Student: How does a small helical binder grip a surface where acidic side chains and exposed backbone lie among hydrophobic patches? That is the problem at this site on archease from a Deltaproteobacteria bacterium.

The target sequence: MGYRLRDHTADVAIEVWGKDLPELFSEAAVALFSVIGEIERVEAKEERRIEAEGQGLEGVLVSWLNELLFIHDVEGMLFSRFGVKEVGDRWLRGWARGEVFDPERHVVLTPVKAVTYHGLYVKEEDGLWWAQVILDV

The starting minibinder, 84 residues long: MSIIELLSDDTIEKIARYKLIIVKFRLDALEEGGEDDDSENVQKRKEFYKKLYELLNGGKIEEAIEFRNPEHVEYIVYLLLRSQ

In silico complex, binder last:
Amino acid sequence: MGYRLRDHTADVAIEVWGKDLPELFSEAAVALFSVIGEIERVEAKEERRIEAEGQGLEGVLVSWLNELLFIHDVEGMLFSRFGVKEVGDRWLRGWARGEVFDPERHVVLTPVKAVTYHGLYVKEEDGLWWAQVILDV
Amino acid sequence: MSIIELLSDDTIEKIARYKLIIVKFRLDALEEGGEDDDSENVQKRKEFYKKLYELLNGGKIEEAIEFRNPEHVEYIVYLLLRSQ
């Protein structure tokens, strides 16, 4: 009797793009939390301020997503809106807005086990910024 | 009344095993590198997941399940029930 989620043989690749780095990083967060749940059911009631540090744009991106997962793990929050105020190859400052999980209103889809470095990139091409992040689910 | 008080011992044990799996993945990702180990934020995450791992692995299941906010317990219960 019982169930469990399958281990790390299942991956979800997210690819995002934006006109600049703040938009790119915000879309990556939207994608992450859209994998986790139905983001449209999450009200942006409470804000959390996020500071992340890393080496290079890819490192900062991973740190950004991991800080969000940390708050998700610690506070049981789901997020639906994100903003990045400052981002560079060493540091990010932003925010996320959402609410504590409510089993009456929220739908969870796929828990994310890890944000991986496999296939990770951030690049500027054809006047847009692009990123790929592979999630272990 | 806490939702944990409504749960069977079997369900509590399943929640604890699920949390242990997630915590192991979080810790493994942190140890693979890529993030700045000197970062205060990275150290905070590492310390939190290590403490949670110790509670789970040491058999302090109820303490581990409620290690911070009971809403996280409701989230895990939701995931377990959804898979049925």

Tutor: It must cover the greasy patches while finding partners for the polar groups it buries. Every structure and binding verdict here is computed, and none is measured. Each trial is compared with the best design so far, the reference.

Student: Does the binder change R45L weaken binding?

Tutor: Yes, predicted binding falls sharply. R45, in helix 2, lies against target N66, E67 and F70 and forms a salt bridge with E67. Leucine cannot pair with that carboxylate, which may be why the variant has no reliable placement.

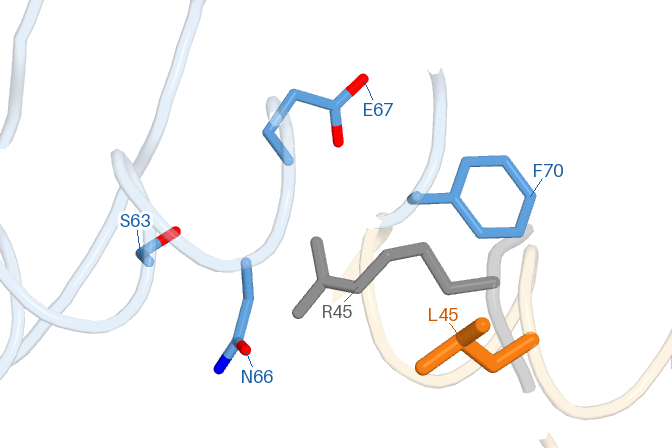
R45L beside target N66, E67 and F70, with the old side chain gray, the new one orange and target residues blue. Here and below, any dashes link polar atoms that lie close in one sampled model; some don't hold up in repeat predictions, and the text doesn't count them.

Student: Does K44F with Y75E disrupt association?

Tutor: Yes, modelled association is badly disrupted. Binder K44 only grazes target F70, but Y75 in helix 4 hydrogen-bonds to target H72 and rests against F101 and V108. A charge probably suits that patch poorly, though the paired changes and uncertain pose prevent assigning blame.

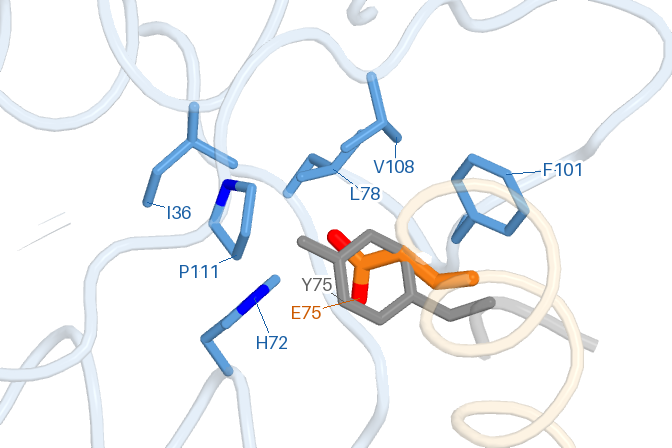
Y75E near target H72, F101 and V108.

Student: R26M would impair recognition of the target. True?

Tutor: True, predicted recognition is greatly impaired. R26, in helix 1, forms a salt bridge with target D73 and hydrogen-bonds to the backbone of V112 and K113. Methionine is long but offers neither interaction, and no dependable complex emerges.

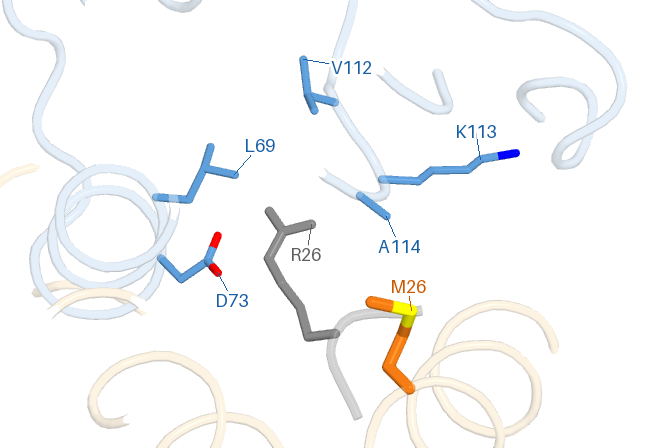
R26M laid onto the earlier pose, near target D73, V112 and K113.

Student: Summarise the binding consequence of R26V.

Tutor: Much reduced binding is predicted, again without a settled pose. Valine is short, branched and uncharged. With two different hydrophobic replacements faring badly, arginine's polar tip seems to be what matters.

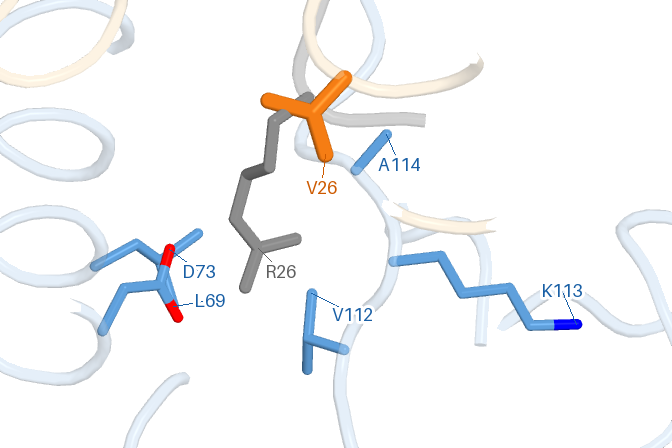
R26V laid onto the earlier pose, near target D73, V112 and K113.

Student: My colleague thinks F25L with N41F binds more poorly than the reference. Is that so?

Tutor: Yes, predicted binding is weaker, and the placement is uncertain. Binder F25 leans on target K113, while binder N41 hydrogen-bonds to the target's E51 backbone and touches E67. Losing either the aromatic face at 25 or the amide at 41 could be responsible.

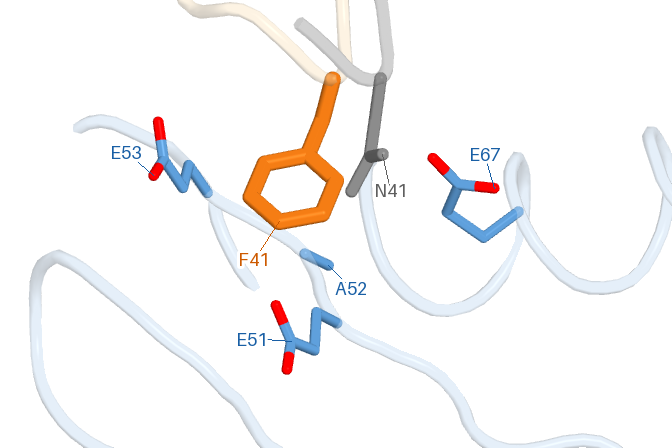
N41F beside target E51, A52, E53 and E67.

Student: Does I22L with R45K weaken binding?

Tutor: Yes, greatly, in the prediction, leaving no trustworthy pose. Binder I22 only brushes target K113. Lysine keeps the charge that R45 presents to target E67, so charge alone may not suffice, although I22L could also be at fault.

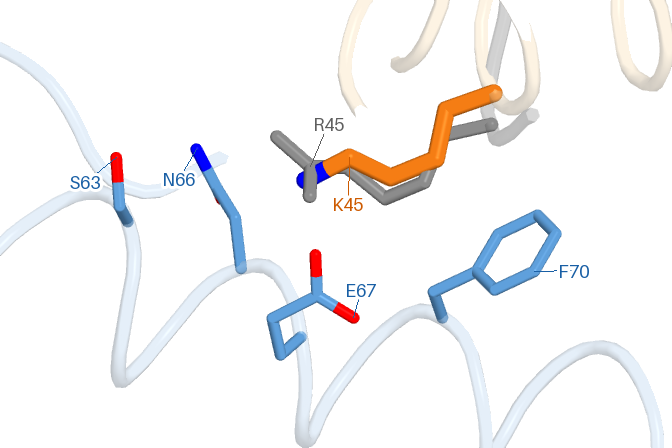
R45K beside target N66, E67 and F70.

Student: Does R45H with R68M disrupt association?

Tutor: No, predicted association is strongly promoted, and both changes enter the reference. H45 still lies against target N66, E67 and F70, with a hydrogen bond to E67 replacing the salt bridge. A compact polar ring may suit this acidic and aromatic spot. In the binder's loop, R68 touches target V74 and bonds to its backbone, whereas M68 has no lasting contact.

Elsewhere, binder K19 gains a salt bridge to target D73, and binder I21 and F25 reach target K113 and D136, respectively. Binder G33, E35 and S39 lose hydrogen bonds to target Y117, N66 and E53. The interface seems to resettle, and neither change can take sole credit.

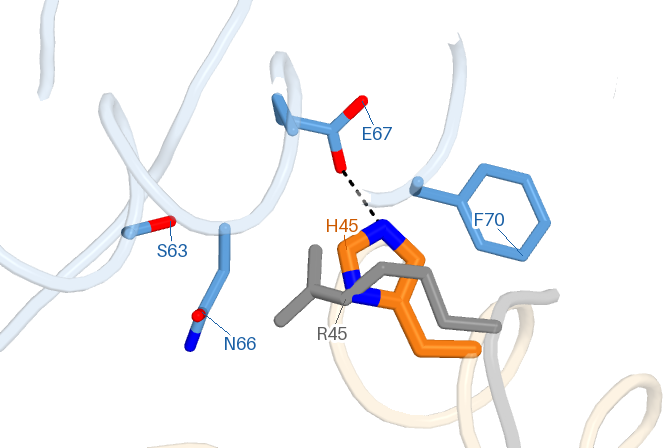
R45H beside target N66, E67 and F70.

Student: F25M with Y75F would impair recognition. True?

Tutor: True, modelled recognition suffers heavily. Binder F25 touches target T9, K113 and D136, and methionine loses T9. F75 keeps tyrosine's contacts with target H72, F101 and V108 and adds I36. Binder E74 gains target F101, while binder R82 stops leaning on V108. These modest shifts do not readily explain so large a drop.

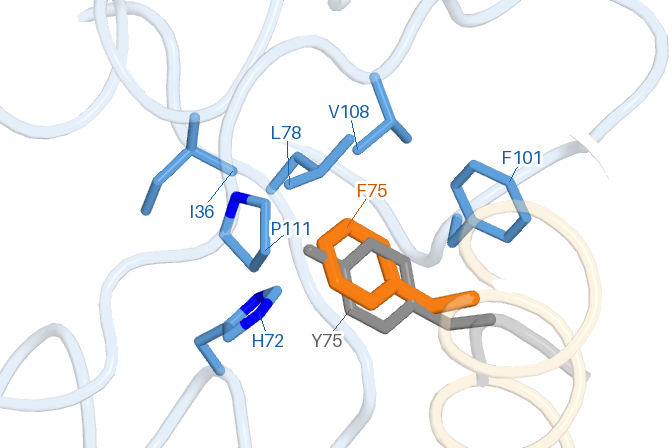
Y75F among target I36, H72, F101 and V108.

Student: Summarise the consequence of E32R with L79D.

Tutor: Greatly reduced predicted binding, with no credible placement. Binder E32 touches target Y117, and binder L79 covers target V108 and P111. Burying aspartate against those nonpolar residues is probably costly, but the charge reversal at 32 may contribute.

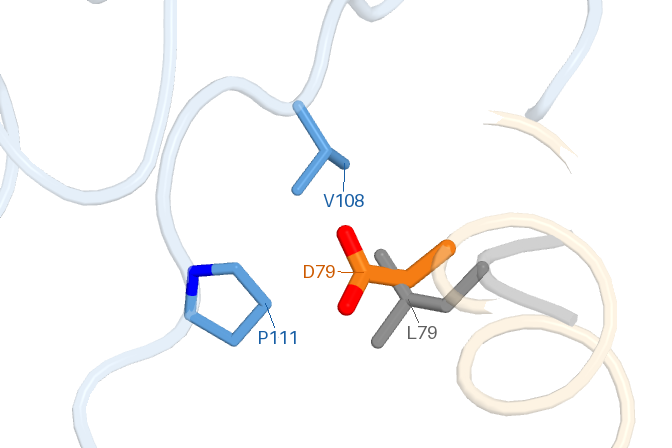
L79D laid onto the earlier pose, near target V108 and P111.

Student: My colleague expects E71W with Y78F to bind more poorly. Your opinion?

Tutor: The prediction agrees, by a wide margin. Binder E71 rests on target V100, whereas tryptophan meets G76 and F101. Binder Y78 covers target F101, P103 and V108, but phenylalanine holds none of them steadily. Binder E74 and R82 also lose packing against target P103 and V108. Helix 4 may be unseated by the added bulk, the missing hydroxyl or both.

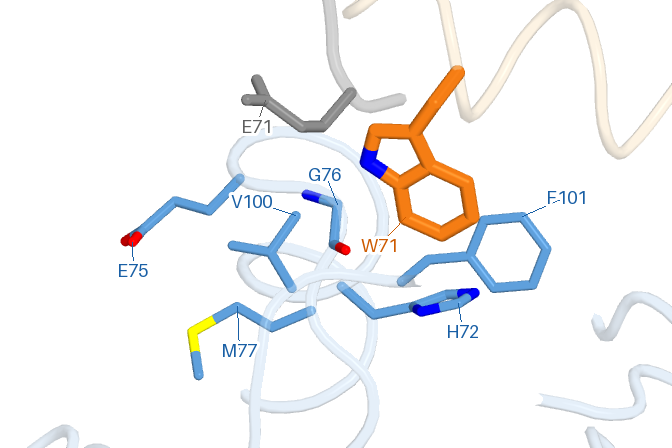
E71W near target G76, V100 and F101.

Student: Does N41E with F48W weaken binding?

Tutor: Yes, expected binding is far weaker, and the pose is unresolved. Binder N41 now hydrogen-bonds to target E67 and the backbone of E51 and E53, so glutamate would bring negative charge among acids. Binder F48 sits against target F70 and V74, where tryptophan might be too large. Either could explain the loss.

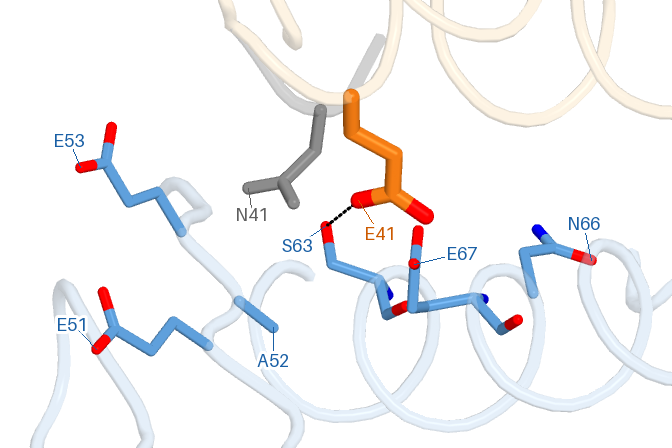
N41E among target E51, E53 and E67.

Student: Does G33S disrupt association?

Tutor: Yes, severely in the model, which finds no reliable arrangement. G33, in helix 1, only skims target Y117, so its contacts explain little. Serine may crowd the site or disfavor a backbone shape that glycine allows.

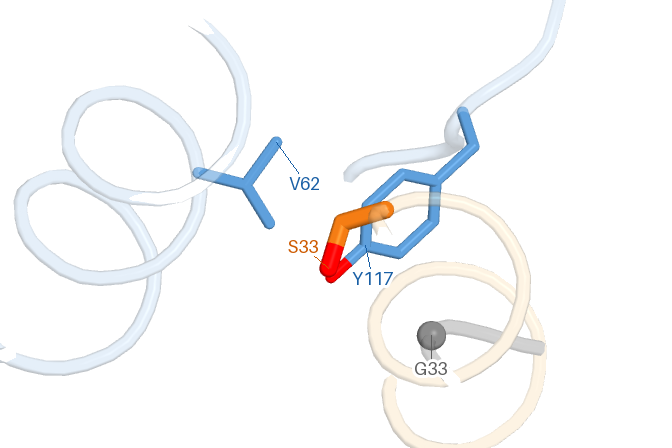
G33S laid onto the earlier pose, near target V62 and Y117.

Student: Y49N would impair recognition. True?

Tutor: True, predicted recognition is far poorer, with no clear pose. Y49, in helix 2, lays its ring against target F70 and hydrogen-bonds to D73. Asparagine can form hydrogen bonds too, but probably lacks the reach and surface to do both jobs.

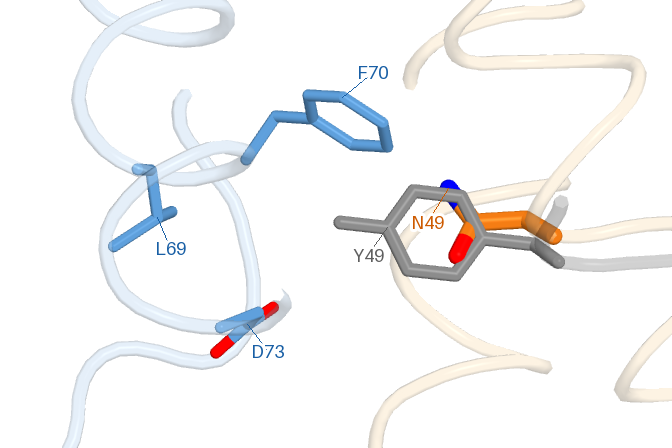
Y49N beside target L69, F70 and D73.

Student: Summarise the consequence of N41Y.

Tutor: Much weaker computed binding, and an uncertain placement. This isolates binder position 41. A bulky ring seems unable to reproduce the small amide's hydrogen bonds to target E67 and the E51 and E53 backbone.

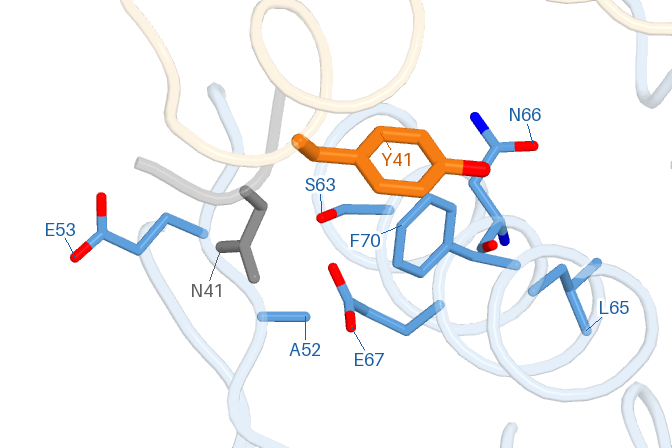
N41Y laid onto the earlier pose, near target A52, E53 and E67.

Student: My colleague thinks the binder's H72A variant binds more poorly. Do you agree?

Tutor: No, it is predicted to bind more strongly, and H72A joins the reference. Binder H72 presses against target D73, while alanine just brushes D73, V74 and G76. Binder K19 loses its salt bridge to D73, and binder N69 and E74 lose touch with target E75 and P103. The contacts do not explain the gain, though a smaller side chain might relieve crowding.

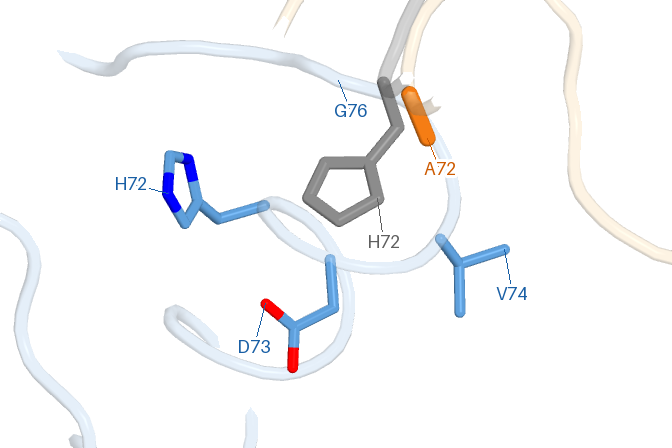
Binder H72A beside target H72, D73, V74 and G76.

Student: Does E35L weaken binding?

Tutor: Yes, predicted binding drops steeply. In the reference, loop residue E35 has no persistent partner, whereas leucine meets target E53 and G54. Binder K19 and R26 gain bonds to the target backbone, and binder L30 reaches target S63. However, binder I21, F25 and N41 lose packing against target K113, T9 and A52, respectively. The new contacts may draw the binder into a poorer fit.

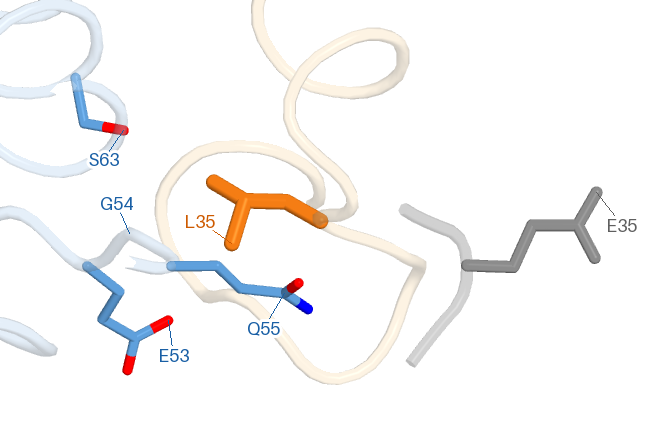
E35L near target E53, G54 and S63, with the old binder laid onto the new pose.

Student: Does M68S with E71A disrupt association?

Tutor: Yes, modelled association is greatly disrupted. Binder M68 has no stable contact, and serine merely grazes target V74. Alanine at 71 touches target V100 as glutamate does, and binder N69 and E74 regain target E75 and P103. Nothing in these contacts accounts for the decline.

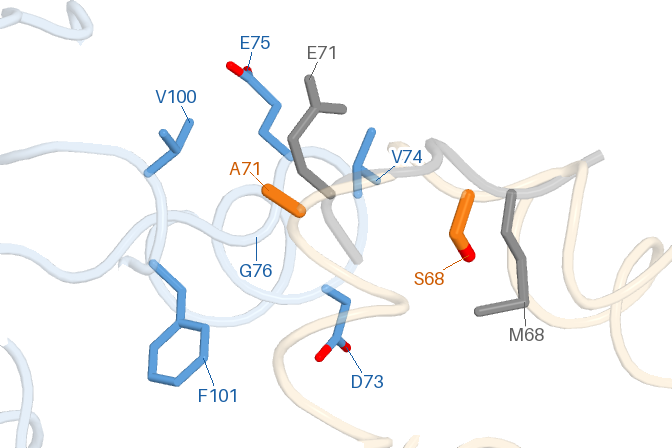
E71A and M68S near target V74, E75 and V100.

Student: Which design is best overall?

Tutor: The one carrying R45H, R68M and H72A, with a confidently modelled interface and far better predicted binding than the start.

Its sequence: MSIIELLSDDTIEKIARYKLIIVKFRLDALEEGGEDDDSENVQKHKEFYKKLYELLNGGKIEEAIEFMNPEAVEYIVYLLLRSQ

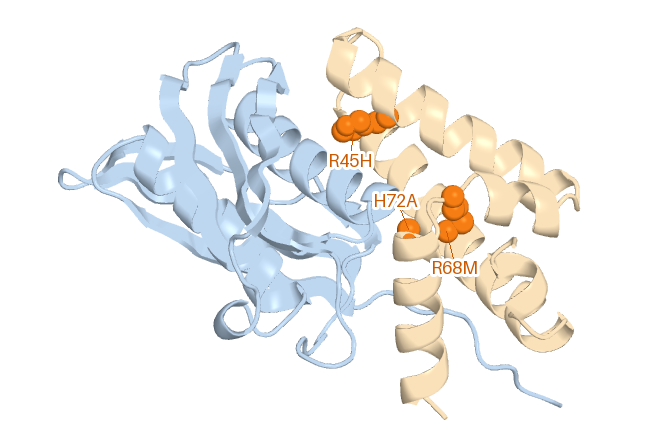
The whole final complex, with the target pale blue, the binder pale orange and the side chains of R45H, R68M and H72A as orange spheres.

Student: What does this target want from a binder?

Tutor: In helix 1, the predictions favor arginine at 26, pairing with target D73 and the V112 and K113 backbone, while binder I21, I22 and F25 lie against target K113.

In helix 2, they favor polar partners for target E67: a small amide at 41, lysine at 44 and histidine at 45, the last tested only alongside methionine at 68 when introduced. Binder F48 and Y49 supply rings for target F70, with the tyrosine also bonding to D73.

In helix 4, they favor a small residue at 72, with Y75, Y78 and L79 over the target's patch of F101, V108 and P111, and binder R82 bonding to the nearby target backbone.

They disfavor hydrophobic replacements at 26, leucine at 45, a bulky ring at 41 and a short side chain at 49. Acids at 41, 75 and 79 also look unfavorable, though only paired changes suggest it. Even binder G33 and E35, with little direct contact, are predicted to be better left alone than changed to serine and leucine.